# Designing a minibinder for a MoaD/ThiS family protein

The site on this MoaD/ThiS family protein from Gammaproteobacteria mixes aromatic and aliphatic side chains with charged groups and exposed backbone, spread over strands, loops and a glycine-rich tail. The chemical problem is to cover the greasy surfaces without leaving nearby polar groups buried and unpaired.

Target sequence: MIPRPVEITVKLFATLRDFLPEDAKFHAFKVEVSADDSPQEVLDRFNVPRAMSHLVLLNGVYLSLTEREKALFRDGDTLSVWPPVAGG

The starting design is a helical minibinder of 94 residues: SAAKAAAKVIKKILSKKQRHQLLSLIGNAPSAIANAGYDKKAAKKIAKKLLKKIRKKFKKKSKKDLNRIEKAMKKAFKAISIETALLTIAQYVQ

Backbone model:
Amino acid sequence: MIPRPVEITVKLFATLRDFLPEDAKFHAFKVEVSADDSPQEVLDRFNVPRAMSHLVLLNGVYLSLTEREKALFRDGDTLSVWPPVAGG
Amino acid sequence: SAAKAAAKVIKKILSKKQRHQLLSLIGNAPSAIANAGYDKKAAKKIAKKLLKKIRKKFKKKSKKDLNRIEKAMKKAFKAISIETALLTIAQYVQ
């Protein structure tokens, strides 16, 4: 049982599509998480390497590295992640 | 690269708080481009709208500073794809 469950949408773009579950649609999937879970904990749970979590938005708002550890989810939230770009 | 140069111009003009606001604006554009199937025409429209949002969001900056940001970003968009340019800018503005 997930304590204090909420449903969020996770979107993994570009090369991060490799971490999408089979039931994902396009770049997105819905997942039930605890309201106490941080965005970083959720991404870790889906095996997204931290080095590949480069641009992270919660409901269109940029999350710094610190904010990814502390931000709280509400039901219906959208978490979007892009990988670093190759090269310089 | 043109995208890294754009990030340097942005860091010179925008405060850390303002850069976080910019990252939110920039981050929403790659999603829109992906949803449009990476159509070049759609990407160009999305970039144009993004540049207008940036100018509106930071209207307290001088017109000269805003022109410098816009010019640098447009140069990056011409050098590589708009999506790649935006993601590179976001990477180096952080």

All structures and changes in binding described here are computed, and none is confirmed by measurement. Each design is made from, and compared with, the best one so far, called the baseline.

## 1. E83M

Glu83, on binder helix 5, only grazes the target's Trp82. According to the prediction, the E83M variant binds about as well as the baseline. Methionine does rest against the tryptophan ring, but that contact alone seems to add little, and the mutation is not kept.

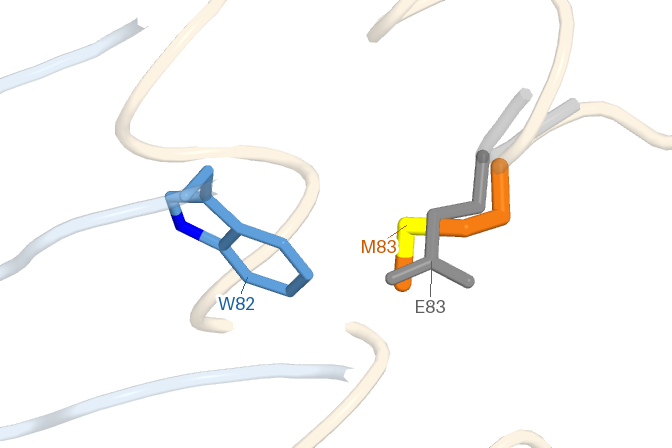
E83M beside target Trp82, with the old side chain gray, the new one orange and the target blue. Throughout, dashed lines are the polar contacts of just the one model drawn; the text counts only contacts that most of the models share.

## 2. K4R

Lys4, on binder helix 1, lies against the target's terminal Gly88. The likely effect of K4R is that binding gets neither stronger nor weaker. Arginine finds no lasting partner, and binder Ala34 leaves target Phe13, suggesting that neither lost contact matters much here. The baseline stands.

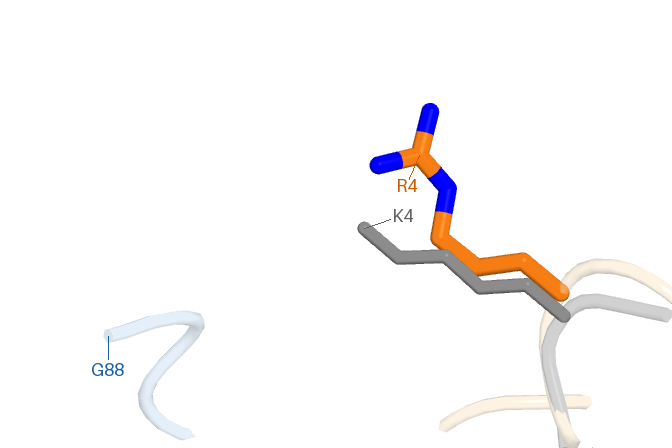
K4R with target Gly88.

## 3. E83M and T88L

This design pairs E83M with T88L on binder helix 5, where Glu83 and Thr88 only brush target Trp82 and Val85, respectively. For the pair, the computed binding verdict is favorable.

Met83 packs against target Trp82, and Leu88 covers target Val85 and Gly87. Binder His20 also gains hydrogen bonds to target Glu67 and the Tyr62 backbone. Since E83M alone is neutral, leucine's added nonpolar contact probably matters, either by itself or together with methionine. Both mutations enter the baseline.

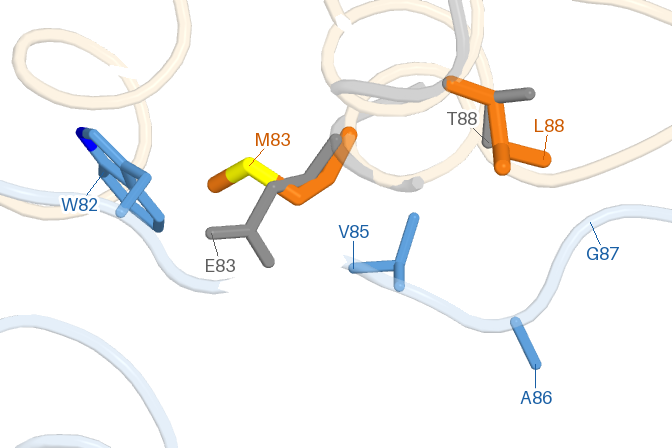
E83M and T88L with target Trp82, Val85, Ala86 and Gly87.

## 4. N28H

Asn28, on binder helix 2, sits against target Gly60 and hydrogen-bonds to its backbone. The N28H variant is predicted to bind far worse than the baseline. Histidine still touches the glycine but loses the bond, and binder His20 loses its hydrogen bonds too. The ring probably cannot place a polar group where the small amide does, so Asn28 stays.

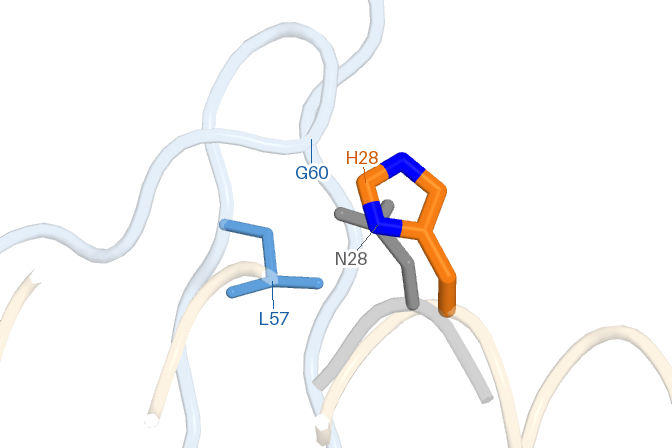
N28H with target Leu57 and Gly60.

## 5. L23R

Leu23, on binder helix 2, leans on target Tyr62. The expected effect of L23R is that binding gets much weaker. The variant cannot be placed reliably on the target, so no contacts explain the result. A long, charged side chain may be a poor substitute for leucine's compact hydrocarbon. The mutation is dropped.

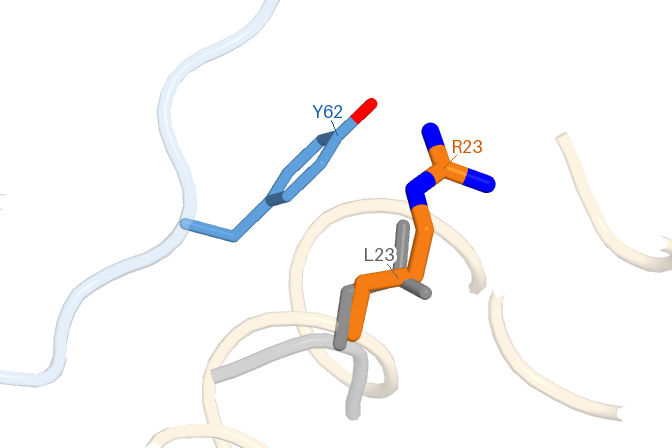
L23R with target Tyr62.

## 6. Q91P and Q94Y

Binder Gln91, on helix 5, touches target His54, Pro84 and Val85 and bonds to the Val85 backbone. Gln94, the binder's last residue, hydrogen-bonds to target Tyr62 and the His54 backbone. For Q91P with Q94Y, the modelled binding verdict is strongly unfavorable.

No dependable bound structure emerges. Both amides are gone and proline may distort the helix, but the two mutations' effects cannot be separated. Neither is kept.

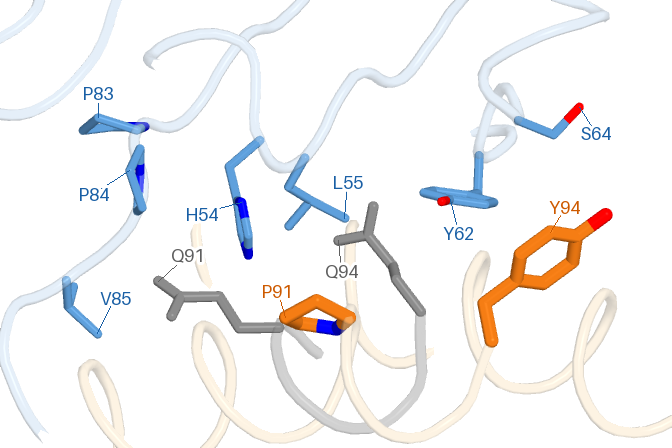
Q91P and Q94Y with target residues including His54, Tyr62, Pro84 and Val85.

## 7. M83Q

The baseline's Met83 rests on target Trp82. According to the prediction, the M83Q variant binds worse than the baseline. Glutamine still reaches the ring, but binder His20 loses its hydrogen bonds. A nonpolar side chain may suit the tryptophan better once binder Leu88 is present, although glutamate and methionine are about equal in the starting background. Met83 remains.

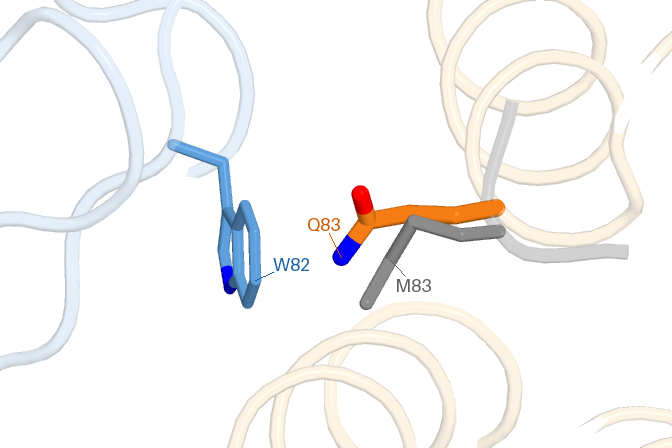
M83Q with target Trp82.

## 8. L87V

Leu87, on binder helix 5, spans target Trp82 and Val85. The predicted effect of L87V is that binding gets much weaker. Valine keeps the Val85 contact but loses the tryptophan. Both side chains are hydrophobic, so reach is the likely difference, perhaps compounded by valine's lower preference for helices. Leucine is retained.

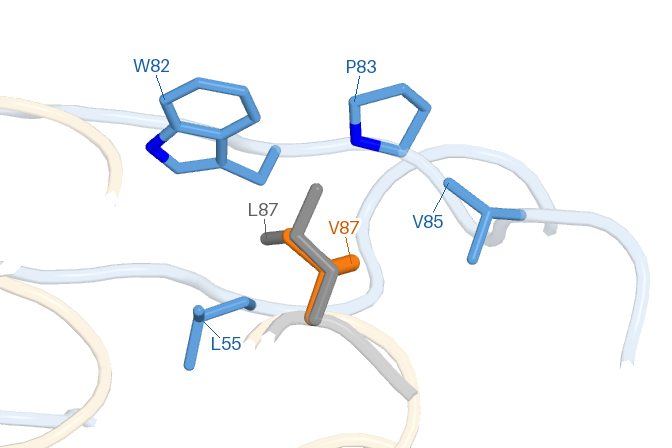
L87V with target Leu55, Trp82, Pro83 and Val85.

## 9. L88K

Binder Leu88 covers Val85 and Gly87 in the target's tail. For L88K, the computed binding verdict is unfavorable. Lysine keeps both contacts and adds a hydrogen bond to the Gly87 backbone, while binder His20 loses its own. The new bond apparently does not repay the cost of putting a charge on this largely nonpolar patch. The baseline is unchanged.

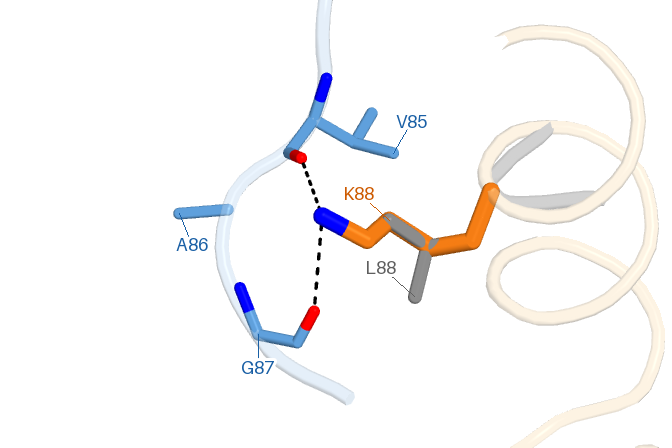
L88K with target Val85, Ala86 and Gly87.

## 10. Q91E

Binder Gln91 sits among target His54, Pro84 and Val85, bonded to the Val85 backbone. The Q91E variant is predicted to bind far worse than the baseline.

Glutamate keeps a backbone bond and loses only the packing against Val85, a small change for so large a penalty. Plausibly, a carboxylate is costly to strip of water here, and unlike the amide it cannot donate hydrogen bonds. Gln91 stays.

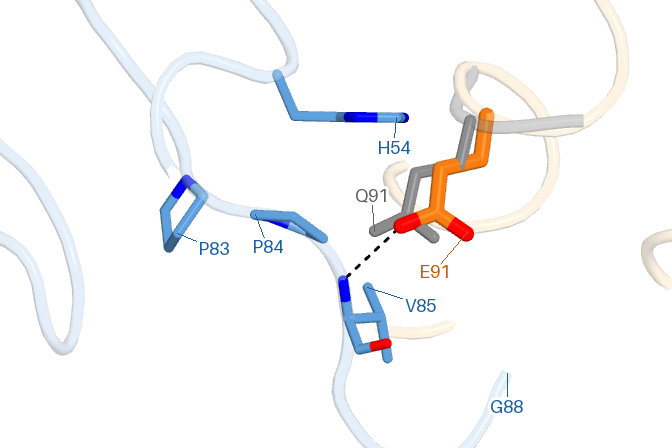
Q91E with target His54, Pro83, Pro84, Val85 and Gly88.

## 11. S31E

Ser31, on binder helix 2, scarcely reaches target Phe13 and Trp82. The expected effect of S31E is that binding gets much stronger.

Glutamate forms a salt bridge with target Lys11 and lies against Phe13, which binder Ala34 no longer touches. Its length probably serves twice, laying methylene groups on the ring while carrying the charge to the lysine. S31E joins the baseline.

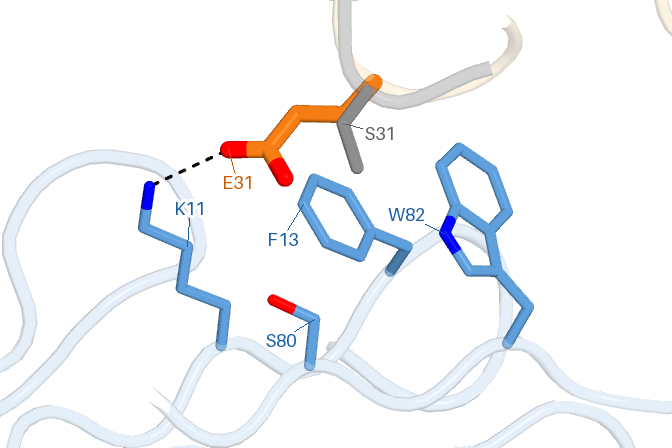
S31E with target Lys11, Phe13, Ser80 and Trp82.

## 12. E31D

Binder Glu31 pairs with target Lys11 and contacts Phe13. For E31D, which removes one methylene, the modelled binding verdict is strongly unfavorable.

Aspartate keeps both interactions. Binder Ala34 regains Phe13, while binder His20 loses its bond to the target's Tyr62 backbone and its packing against Glu67. These shifts do not readily explain the size of the loss; the shorter acid may reach the lysine only with strain. Glutamate remains.

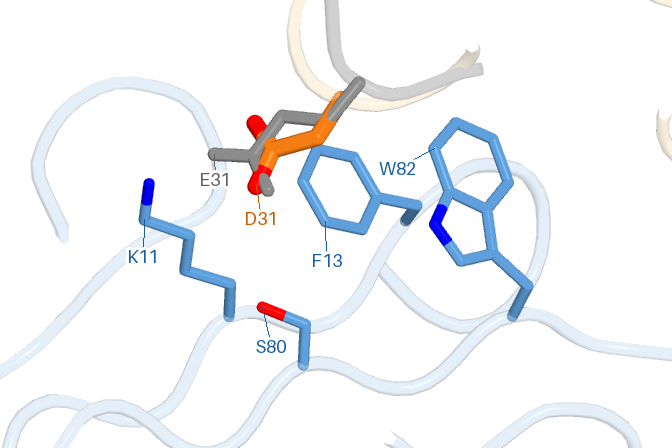
E31D with target Lys11, Phe13, Ser80 and Trp82.

## 13. L23V and Y92K

Binder Leu23 contacts target Tyr62, while Tyr92, on binder helix 5, skims target Gly87 and Gly88. According to the prediction, the variant with L23V and Y92K binds far worse than the baseline.

Val23 still meets Tyr62, and Lys92 touches Gly88 and bonds to its backbone. However, binder Ala90 and Gln91 lose their packing against target Leu55 and Val85, respectively. Helix 5 may sit less snugly, and either mutation could be responsible. Both are dropped.

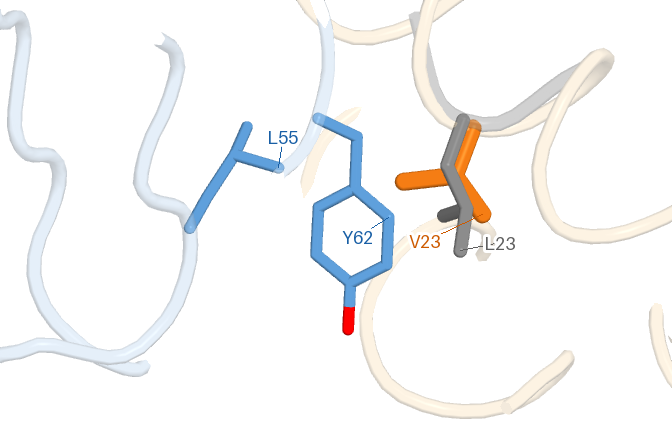
L23V with target Leu55 and Tyr62.

## 14. P30L

Pro30, within binder helix 2, rests on target Trp82. The predicted effect of P30L is that binding gets stronger.

Leucine keeps that contact, and the rest of the helix adjusts: Leu23 reaches target Leu55, Glu31 hydrogen-bonds to target Ser80, and Ala34 returns to target Phe13. Binder His20 loses its hydrogen bonds, so these appear dispensable. Replacing proline with a larger, helix-friendly residue may let the helix settle better against the target's strands. P30L is carried forward.

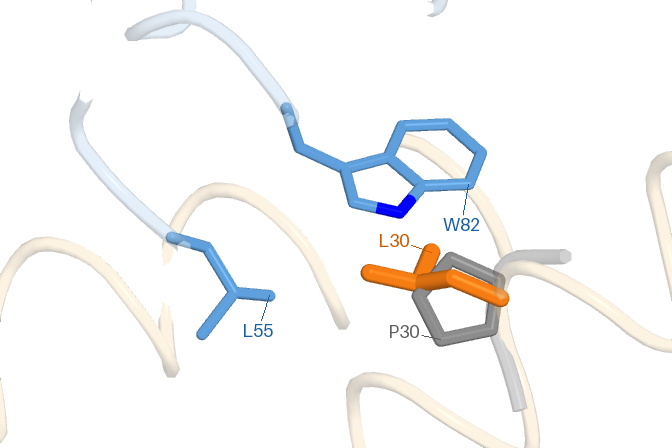
P30L with target Leu55 and Trp82.

## 15. T84S

Thr84, on binder helix 5, makes only glancing contact with target Val85. For T84S, the computed binding verdict is neutral. Serine is just as peripheral, suggesting that threonine's methyl group contributes little. The baseline keeps threonine.

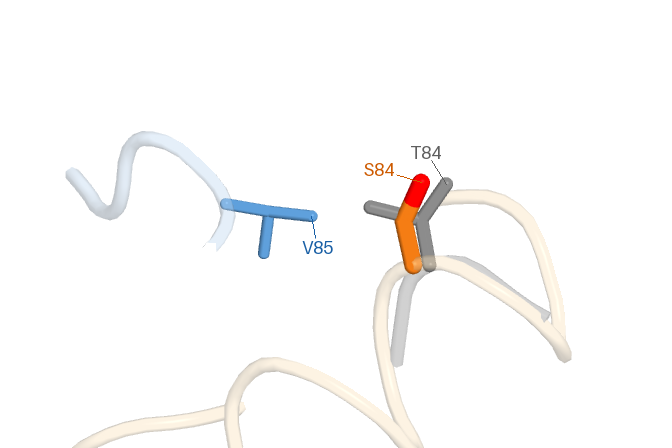
T84S with target Val85.

## 16. L23R

Binder Leu23 now contacts both Leu55 and Tyr62 of the target. In this background, the L23R variant is predicted to bind worse than the baseline.

Arginine keeps both contacts and hydrogen-bonds to Tyr62, and binder His20 regains its hydrogen bonds. However, binder Gln94 loses its packing against Tyr62 and its bond to the target's His54 backbone. As in design 5, a long, charged side chain seems ill suited here, and it may crowd the binder's C-terminus. Leu23 stays.

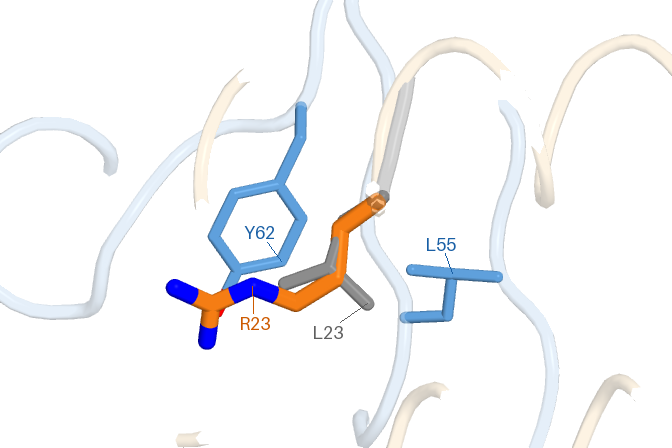
L23R with target Leu55 and Tyr62.

## What the target asks of a binder

The best design is design 14, which carries P30L, S31E, E83M and T88L. It is predicted to bind far better than the starting design, and its interface is modelled with confidence.

Final sequence: SAAKAAAKVIKKILSKKQRHQLLSLIGNALEAIANAGYDKKAAKKIAKKLLKKIRKKFKKKSKKDLNRIEKAMKKAFKAISIMTALLLIAQYVQ

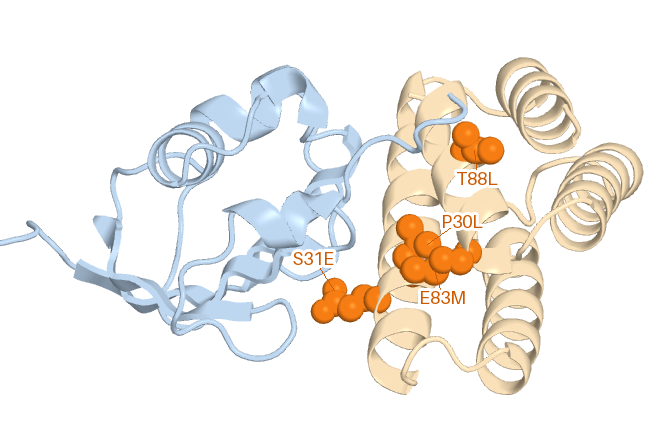
The final complex, with the target pale blue, the binder pale orange and the side chains that differ from the start as orange spheres.

The predictions favor a nonpolar center built from binder helices 2 and 5. Leu30, Met83 and Leu87 gather around target Trp82, Leu87 and Leu88 cover target Val85, and Leu23 meets target Leu55 and Tyr62. Position 87 appears to need leucine's reach, while the preference for methionine at 83 seems to depend on its surroundings.

Around that center, the predictions favor polar side chains of particular length and chemistry. Binder position 31 does best with glutamate, which links target Lys11, Phe13 and Ser80. Neutral amides suit binder Asn28 and Gln91, which bond to the target backbone at Gly60 and Val85. Binder Ser24 and Gln94 also bond to target backbone, and Tyr38 to target His27, but none of these is tested alone. Binder positions 4 and 84 tolerate the conservative mutations tried.

The predictions argue against positive charge at binder positions 23 and 88, an acid at 91, histidine at 28, and shortening Glu31 or Leu87. An extra hydrogen bond is a poor guide on its own, since several designs gain one and are still predicted to bind worse.